# Editing a nanobody against a Spirochaetales UPF0102 protein

The target is UPF0102 protein ENI06_12515, from Spirochaetales.

Target sequence: MNRKGREGEAAAVKYLERNGYKVVERNFHCRRGEVDIIVRKNEELVFVEVKNWDALTIDSIEHSLNSLKKQRIIGTANYFIHCHPELKESRIRFDLIFIHGELSEIDHIENAFNGVN

Starting nanobody, numbered sequentially rather than by an antibody scheme: QVQLQESGGGLVQAGESLRLSCAASGGNFNILNLGWFRQAPGKEREFVASINRYGNTLYAMDFVKGRFTISRDNSKNTLYLQMNSLKPEDTAVYYCAAAYLSRGLMNEEDYHYWGQGTQVTVSS

A model of the two together, with the target as the first chain:
Amino acid sequence: MNRKGREGEAAAVKYLERNGYKVVERNFHCRRGEVDIIVRKNEELVFVEVKNWDALTIDSIEHSLNSLKKQRIIGTANYFIHCHPELKESRIRFDLIFIHGELSEIDHIENAFNGVN
Amino acid sequence: QVQLQESGGGLVQAGESLRLSCAASGGNFNILNLGWFRQAPGKEREFVASINRYGNTLYAMDFVKGRFTISRDNSKNTLYLQMNSLKPEDTAVYYCAAAYLSRGLMNEEDYHYWGQGTQVTVSS
């Protein structure tokens, strides 16, 4: 992850913490894929992808949204929960965060991967 | 790549209604913010209405005056503009537009994708 991607992720973490989320893991990788941020709030375990518009082109962001990322994100989440059996009863949510305006603006989209084919 | 295609334009008499449709393909329609703009001959393109990904709407302040309704159907990946009580001054090419970012949504610069437009002509 380049410098702009790390800055965007850090801004997203700050935003999530200010909104009552607790960070469980960052930059989780496995054979099935990767997830930028994993947080918890109110018995929900939330898998978050961060897109920094200041660091990426719209074509690059759209490409990452269109490739069958839903299946990889779900597979990664299932593997993470397998590794953390204390979390297996959590409700699972998949969110997207857009960072823009030189890290000053955050667009948090809850359940962003529901209905993605 | 998000692609947008308008339809439903045509020639109508003053006082009649039309419904414009904008079919979207590519990308994730559910997270898009959407808008309608129009451009009359010799005039600047102007904002008509927007609807964000959560269903919240904005309308142009003067000329809409409750006559137009923007709506979206996420199951059909389609944006609509219901135009009632049409007047000759509503004659224009109508464009649909889409954006991932939620900022503003009243200016052309807020939108990333544009359709080719559909002509609406209202005769007296």

All structures and effects described here come from a prediction model, not from measurement, and real binding may differ.

## 1. L101F

Leu101, in the nanobody's CDR3 loop, rests against the target's Trp53, Phe98 and His100. Replacing it with phenylalanine is predicted to impair binding. The model cannot place this mutant reliably, so there are no contacts to explain why an aromatic ring does poorly among aromatic neighbours.

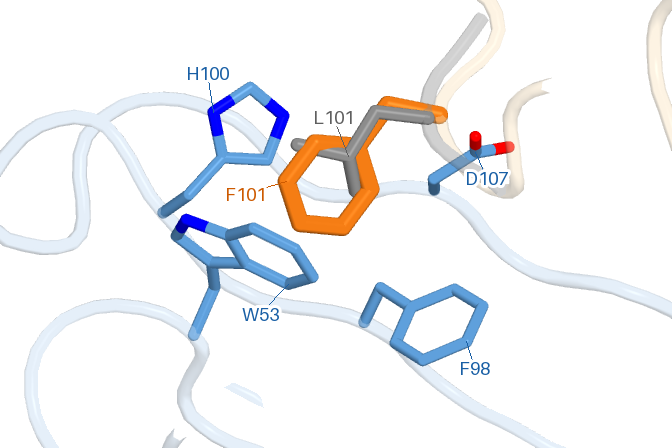
L101F beside the target's Trp53, Phe98 and His100, with the old side chain gray, the new one orange and target residues blue. These views use one predicted model apiece and draw its polar contacts as dashes; only those that persist from model to model count as bonds in the text.

## 2. R103T

Arg103 in CDR3 lies along the target's His100 and Glu105, forming a salt bridge with the latter. The threonine mutant is expected to bind worse, and its position on the target is uncertain. A short, neutral side chain cannot supply that charge pair, which may account for the loss.

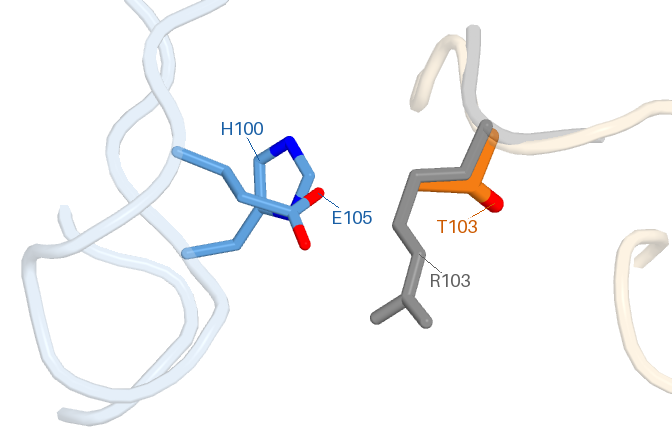
R103T overlaid on the parent's pose, near the target's His100 and Glu105.

## 3. N28S+I31E+S102T

In CDR1, Asn28 hydrogen-bonds to the backbone of the target's Ala112, and Ile31 touches the target's Ile109. Ser102 in CDR3 uses both backbone and side chain to hydrogen-bond to the target's Asp107.

Computed binding goes down, with no dependable pose. A charged glutamate beside a hydrophobic residue is one suspect, but the three edits cannot be judged separately.

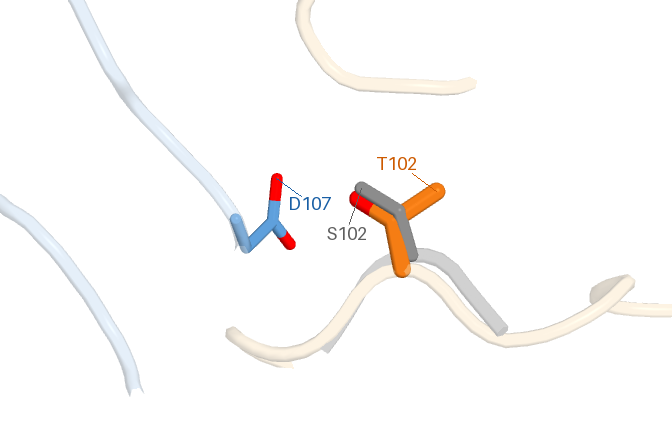
S102T overlaid on the parent's pose, next to the target's Asp107.

## 4. Y113R

Tyr113 in CDR3 leans on the target's Ile58 and Glu62 and hydrogen-bonds to that glutamate. With arginine here, binding is predicted to improve greatly, and this mutant becomes the parent sequence.

Arg113 forms salt bridges with the target's Asp59 and Glu62, a pair of acids well suited to its positive charge and the likely source of the gain. The nanobody's Tyr100 also picks up contact and a hydrogen bond with Glu62, while its Gln1 loses a backbone bond there.

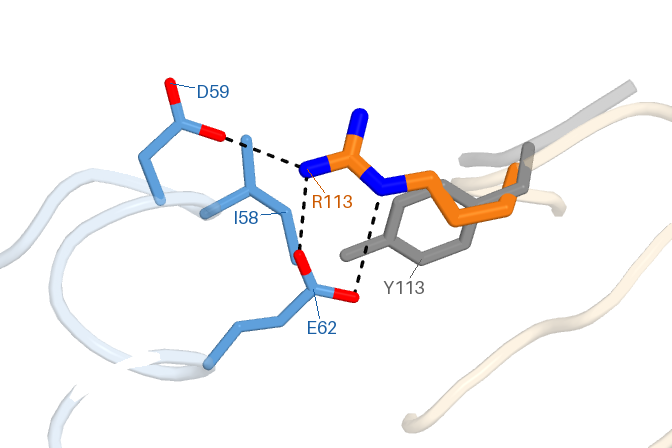
Y113R with the target's Ile58, Asp59 and Glu62.

## 5. L101F

The phenylalanine edit returns, now alongside Arg113, replacing the CDR3 leucine that meets the target's Trp53, Phe98 and His100. Predicted binding is about the same, and the parent sequence stays.

Phe101 touches the same three residues. Elsewhere, the nanobody's Gly26 gains a backbone hydrogen bond to the target's Asn66, while its Tyr100 and His112 each give up some packing. Perhaps Arg113 steadies the complex enough to tolerate an edit that did poorly before.

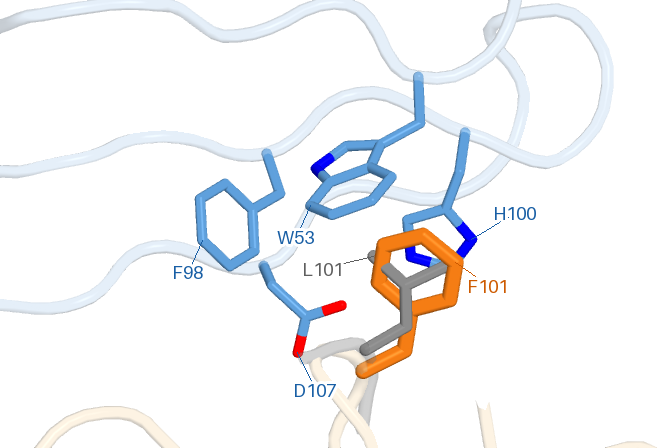
L101F among the target's Trp53, Phe98, His100 and Asp107.

## 6. G26P+Y54F+Y100V

Gly26 in CDR1 only grazes the target's Asn66, and Tyr54 in CDR2 hydrogen-bonds to the backbone of the target's His108. Tyr100 in CDR3 spreads across the target's Trp53, Ile58, Glu62, Leu65 and Phe98, with a hydrogen bond to Glu62.

By the model, this mutant is far less likely to bind, and no clear pose emerges. Two hydroxyls and a large ring disappear while proline restricts the backbone, and any of these could contribute.

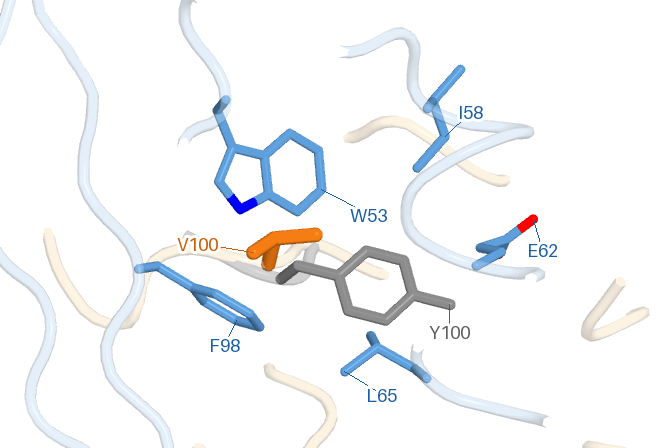
Y100V overlaid on the parent's pose, with the target's Trp53, Ile58, Glu62, Leu65 and Phe98.

## 7. N28M

The edit replaces CDR1's Asn28, whose contact is a hydrogen bond to the backbone of the target's Ala112. Methionine is expected to help, and it joins Arg113 in the parent sequence.

Met28 settles against the target's Ala112 and Phe113, while the nanobody's Asn30 takes over the bond to the Ala112 backbone. The design thus seems to gain hydrophobic contact without leaving that backbone unpaired.

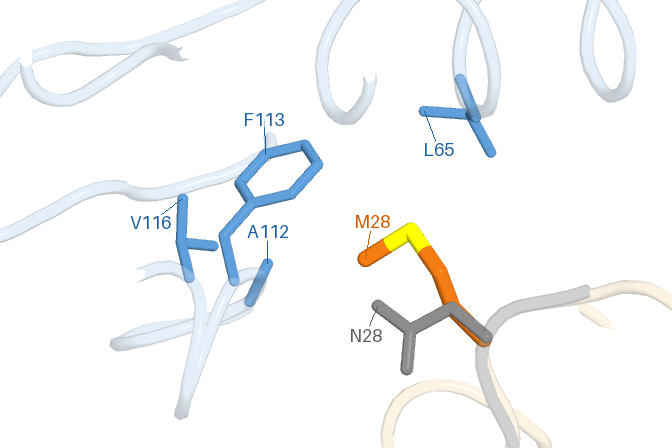
N28M near the target's Leu65, Ala112, Phe113 and Val116.

## 8. R113Y

Arg113 in CDR3, which touches the target's Ile58 and pairs with Asp59 and Glu62, goes back to tyrosine. The reversal is predicted to impair binding. Tyr113 still contacts and hydrogen-bonds to Glu62, but both salt bridges are gone, supporting the idea that charge matters here.

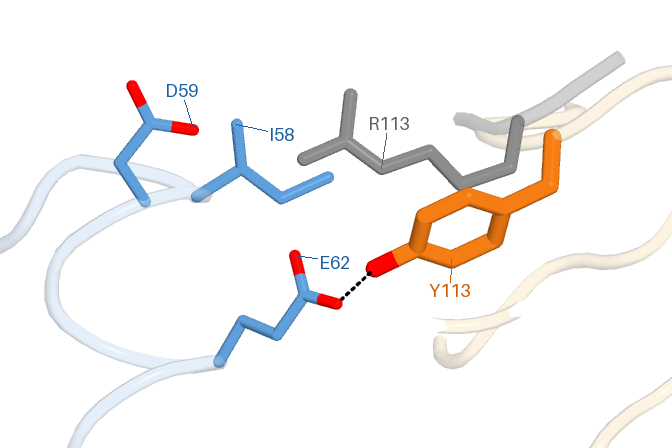
R113Y beside the target's Ile58, Asp59 and Glu62.

## 9. N30G+L101F+D110R

Asn30 in CDR1 holds the hydrogen bond to the target's Ala112 backbone. In CDR3, Leu101 sits against the target's Trp53, Phe98 and His100, while Asp110 has no consistent partner. Together, the edits leave computed binding essentially unchanged, so none is kept.

Phe101 retains leucine's partners, and the nanobody's Arg110 and Arg53 form new salt bridges with the target's Glu105 and Asp107, respectively. However, Gly30 makes no lasting contact, and CDR1's Met28 and Ile31 both leave Ala112. Gains and losses may cancel.

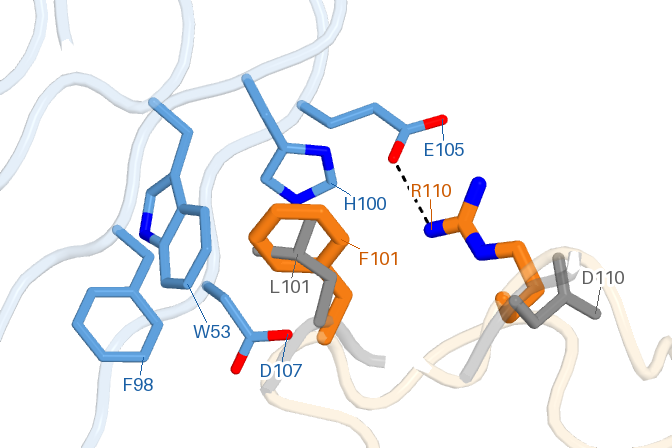
L101F+D110R with the target's Trp53, Phe98, His100, Glu105 and Asp107.

## 10. R113A

Alanine replaces the CDR3 arginine that lies against the target's Ile58 and bridges Asp59 and Glu62. Computed binding falls sharply. Ala113 has no stable contact with the target, and the nanobody's Tyr100 slips off Ile58. Alanine probably fares worse than tyrosine because it offers neither charge nor reach.

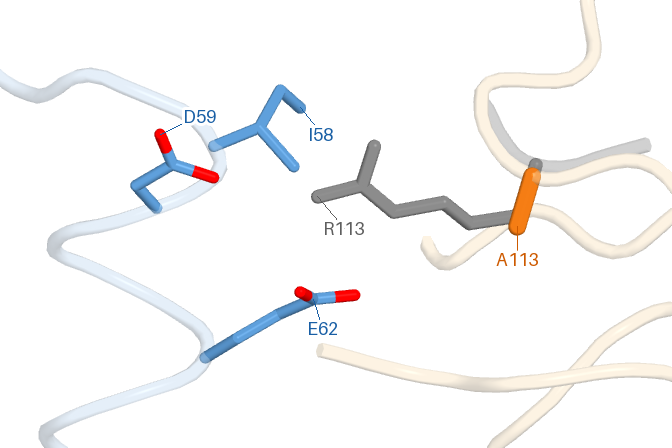
R113A with the target's Ile58, Asp59 and Glu62.

## 11. H112D

His112 in CDR3 rests on the target's Trp53 and Ile58. Aspartate makes little difference to predicted binding and is not carried forward. It touches the same two residues, although the nanobody's Met28 loses contact with the target's Ala112. The histidine ring appears dispensable.

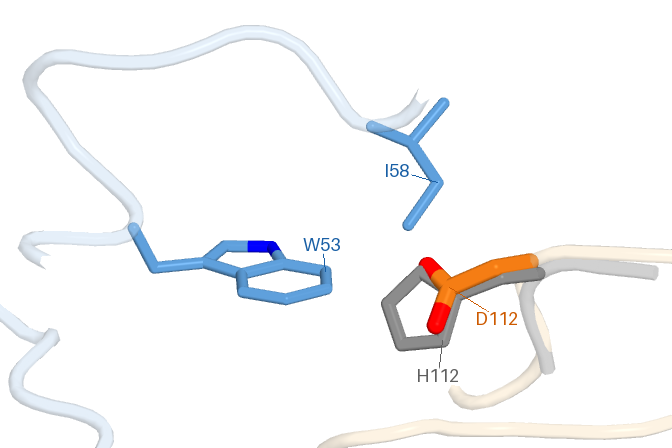
H112D against the target's Trp53 and Ile58.

## 12. R53G+Y100G+L101Q

Arg53 in CDR2 contacts the target's Ile109. In CDR3, Tyr100 covers the target's Trp53, Ile58, Glu62 and Phe98, and Leu101 meets Trp53, Phe98 and His100.

This mutant is predicted to bind much worse, and the model finds no convincing placement. Removing two large side chains and making a third polar plausibly strips away much of the packing, though each edit's share is unknown.

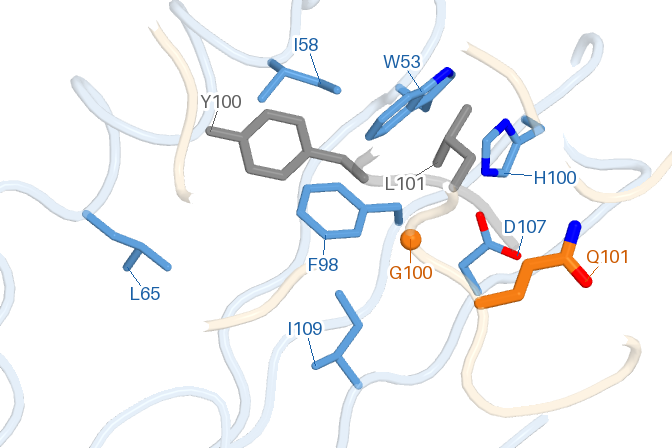
Y100G+L101Q with target residues including Trp53, Ile58, Phe98 and His100.

## 13. R53K

CDR2's Arg53, lying against the target's Ile109, becomes lysine, another long, positive residue. The swap is expected to hurt badly, and it leaves the pose unresolved. Charge alone seems insufficient. Arginine's flat, branched tip may fit in a way lysine's cannot, but the one lost contact hardly explains so large a drop.

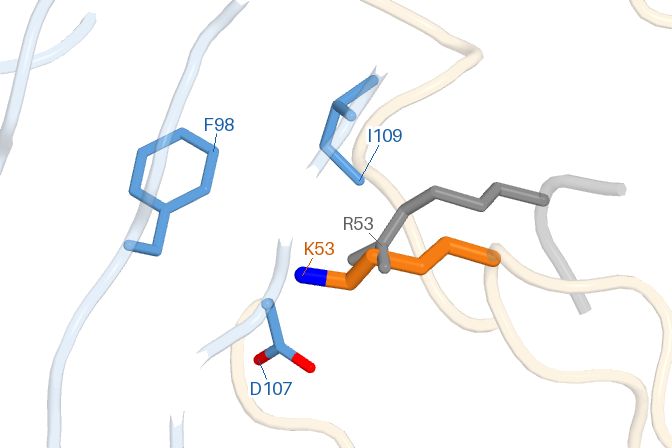
R53K near the target's Phe98, Asp107 and Ile109.

## 14. G26H+Y100G+L101F

Gly26 in CDR1 has no regular partner in this parent. CDR3's Tyr100 and Leu101 share the target's Trp53 and Phe98, with Tyr100 also reaching Ile58 and Glu62, and Leu101 reaching His100.

The model rates this combination much less likely to bind and gives no trustworthy pose. L101F has been tolerated alongside Arg113, so suspicion falls on the missing tyrosine, although His26 cannot be cleared.

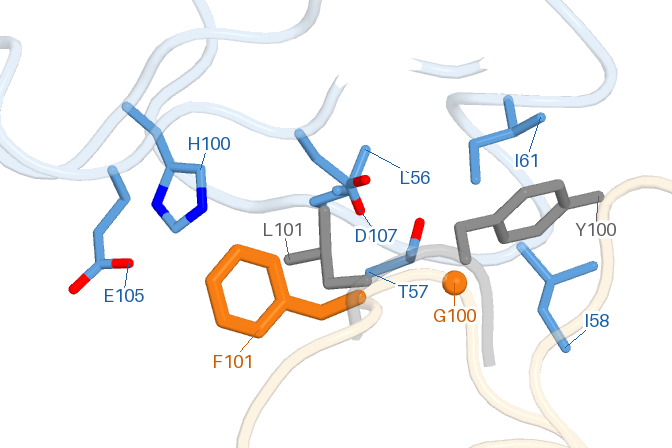
Y100G+L101F with target residues including Ile58, Ile61, His100 and Asp107.

## 15. Y100D

Here Tyr100 changes alone. Its ring contacts the target's Trp53, Ile58, Glu62 and Phe98, and it hydrogen-bonds to Glu62. Aspartate is predicted to impair binding severely, with no reliable complex to inspect.

It would put a small, negative group on a mostly hydrophobic patch beside another acid. Mutants carrying valine or glycine here also did very poorly, albeit with other edits, which suggests that the site needs a large ring.

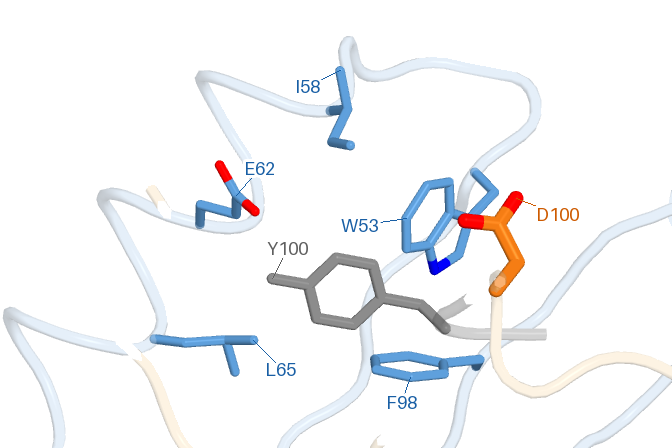
Y100D overlaid on the parent's pose, with the target's Trp53, Ile58, Glu62, Leu65 and Phe98.

## 16. R113N

Asparagine takes the place of Arg113, CDR3's link to the target's Ile58, Asp59 and Glu62. Computed binding declines. Asn113 just brushes Glu62, and the framework residue Val2 loses its backbone hydrogen bond to that residue. Like tyrosine and alanine, asparagine is neutral, and polarity alone apparently cannot replace the salt bridges.

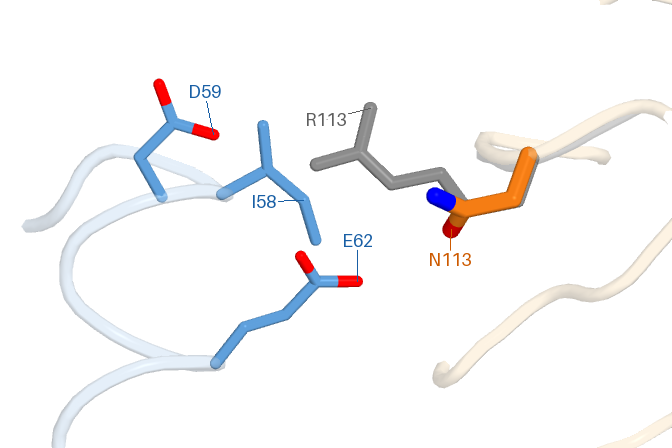
R113N alongside the target's Ile58, Asp59 and Glu62.

## 17. I31L

Ile31 in CDR1 nestles against the target's Ile109 and Ala112. Its isomer leucine is predicted to bind worse. Leu31 keeps both partners and adds the target's Leu65 and Leu96, while the nanobody's Met28 loses Ala112. The contacts do not readily explain the decline, though isoleucine's branching may shape the loop more favorably.

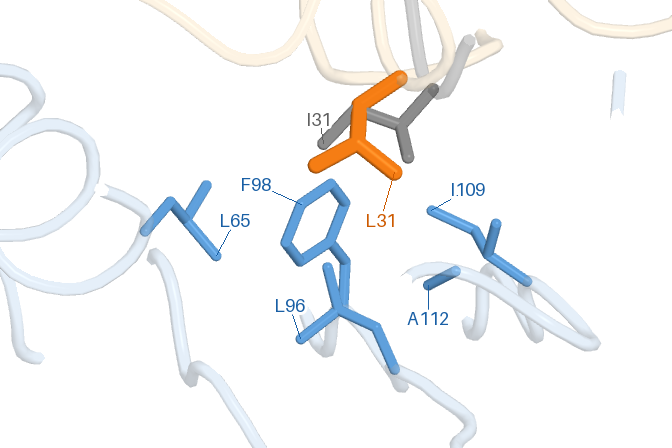
I31L among the target's Leu65, Leu96, Phe98, Ile109 and Ala112.

## 18. L58K+L101F+D110R

Neither Leu58 in CDR2 nor Asp110 in CDR3 has a persistent target contact, while Leu101 adjoins the target's Trp53, Phe98 and His100. The three edits together are expected to help, and all enter the parent sequence.

Lys58 stays clear of the target, and Phe101 keeps the same neighbours. The nanobody's Arg110 pairs with the target's Glu105, and its Arg53 with Asp107, while its Val2 and Ile31 gain packing on Glu62 and Phe98, respectively.

Mutant 9 formed the same salt bridges without a predicted gain, but it carried N30G and lacked L58K. Keeping Asn30 may let the new bridges pay off, or Lys58 may help indirectly, so no single edit earns the credit.

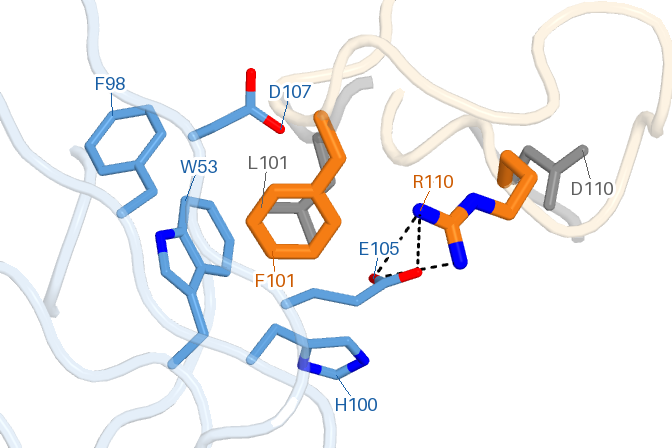
L101F+D110R beside the target's Trp53, Phe98, His100, Glu105 and Asp107.

## The resulting design

The best design is mutant 18, which carries N28M+L58K+L101F+D110R+Y113R. It is predicted to bind far better than the starting nanobody, though confidence in its interface is only moderate.

Final sequence: QVQLQESGGGLVQAGESLRLSCAASGGMFNILNLGWFRQAPGKEREFVASINRYGNTKYAMDFVKGRFTISRDNSKNTLYLQMNSLKPEDTAVYYCAAAYFSRGLMNEERYHRWGQGTQVTVSS

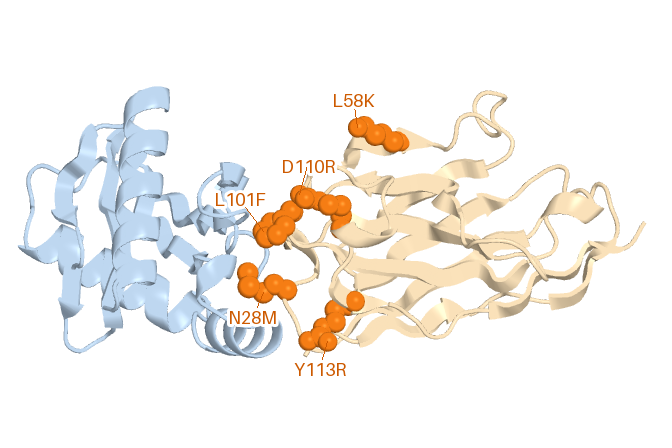
The whole final complex, with the target pale blue, the nanobody pale orange and side chains that differ from the start as orange spheres.

## What this target wants

The predictions favor positive charge facing the target's acids. The clearest case is arginine at nanobody position 113, spanning the target's Asp59 and Glu62. Arg110 and Arg53 meet the target's Glu105 and Asp107 in the final model, although the separate value of those bridges is untested.

They also favor hydrophobic cover for the target's Trp53 and Phe98, from the nanobody's Tyr100 and, with Arg113 present, either leucine or phenylalanine at 101. In CDR1, methionine at 28 suits the target's Phe113, and isoleucine at 31 suits its Ile109 and Ala112. Hydrogen bonds from the nanobody's Asn30, Tyr54 and Ser102 complete the interface, though none of these residues was edited alone.

By the model, the nanobody should avoid neutral residues at 113, small or acidic ones at 100, and threonine at 103, which was tried only in the starting design. Even conservative swaps deserve caution, since both R53K and I31L are predicted to impair binding.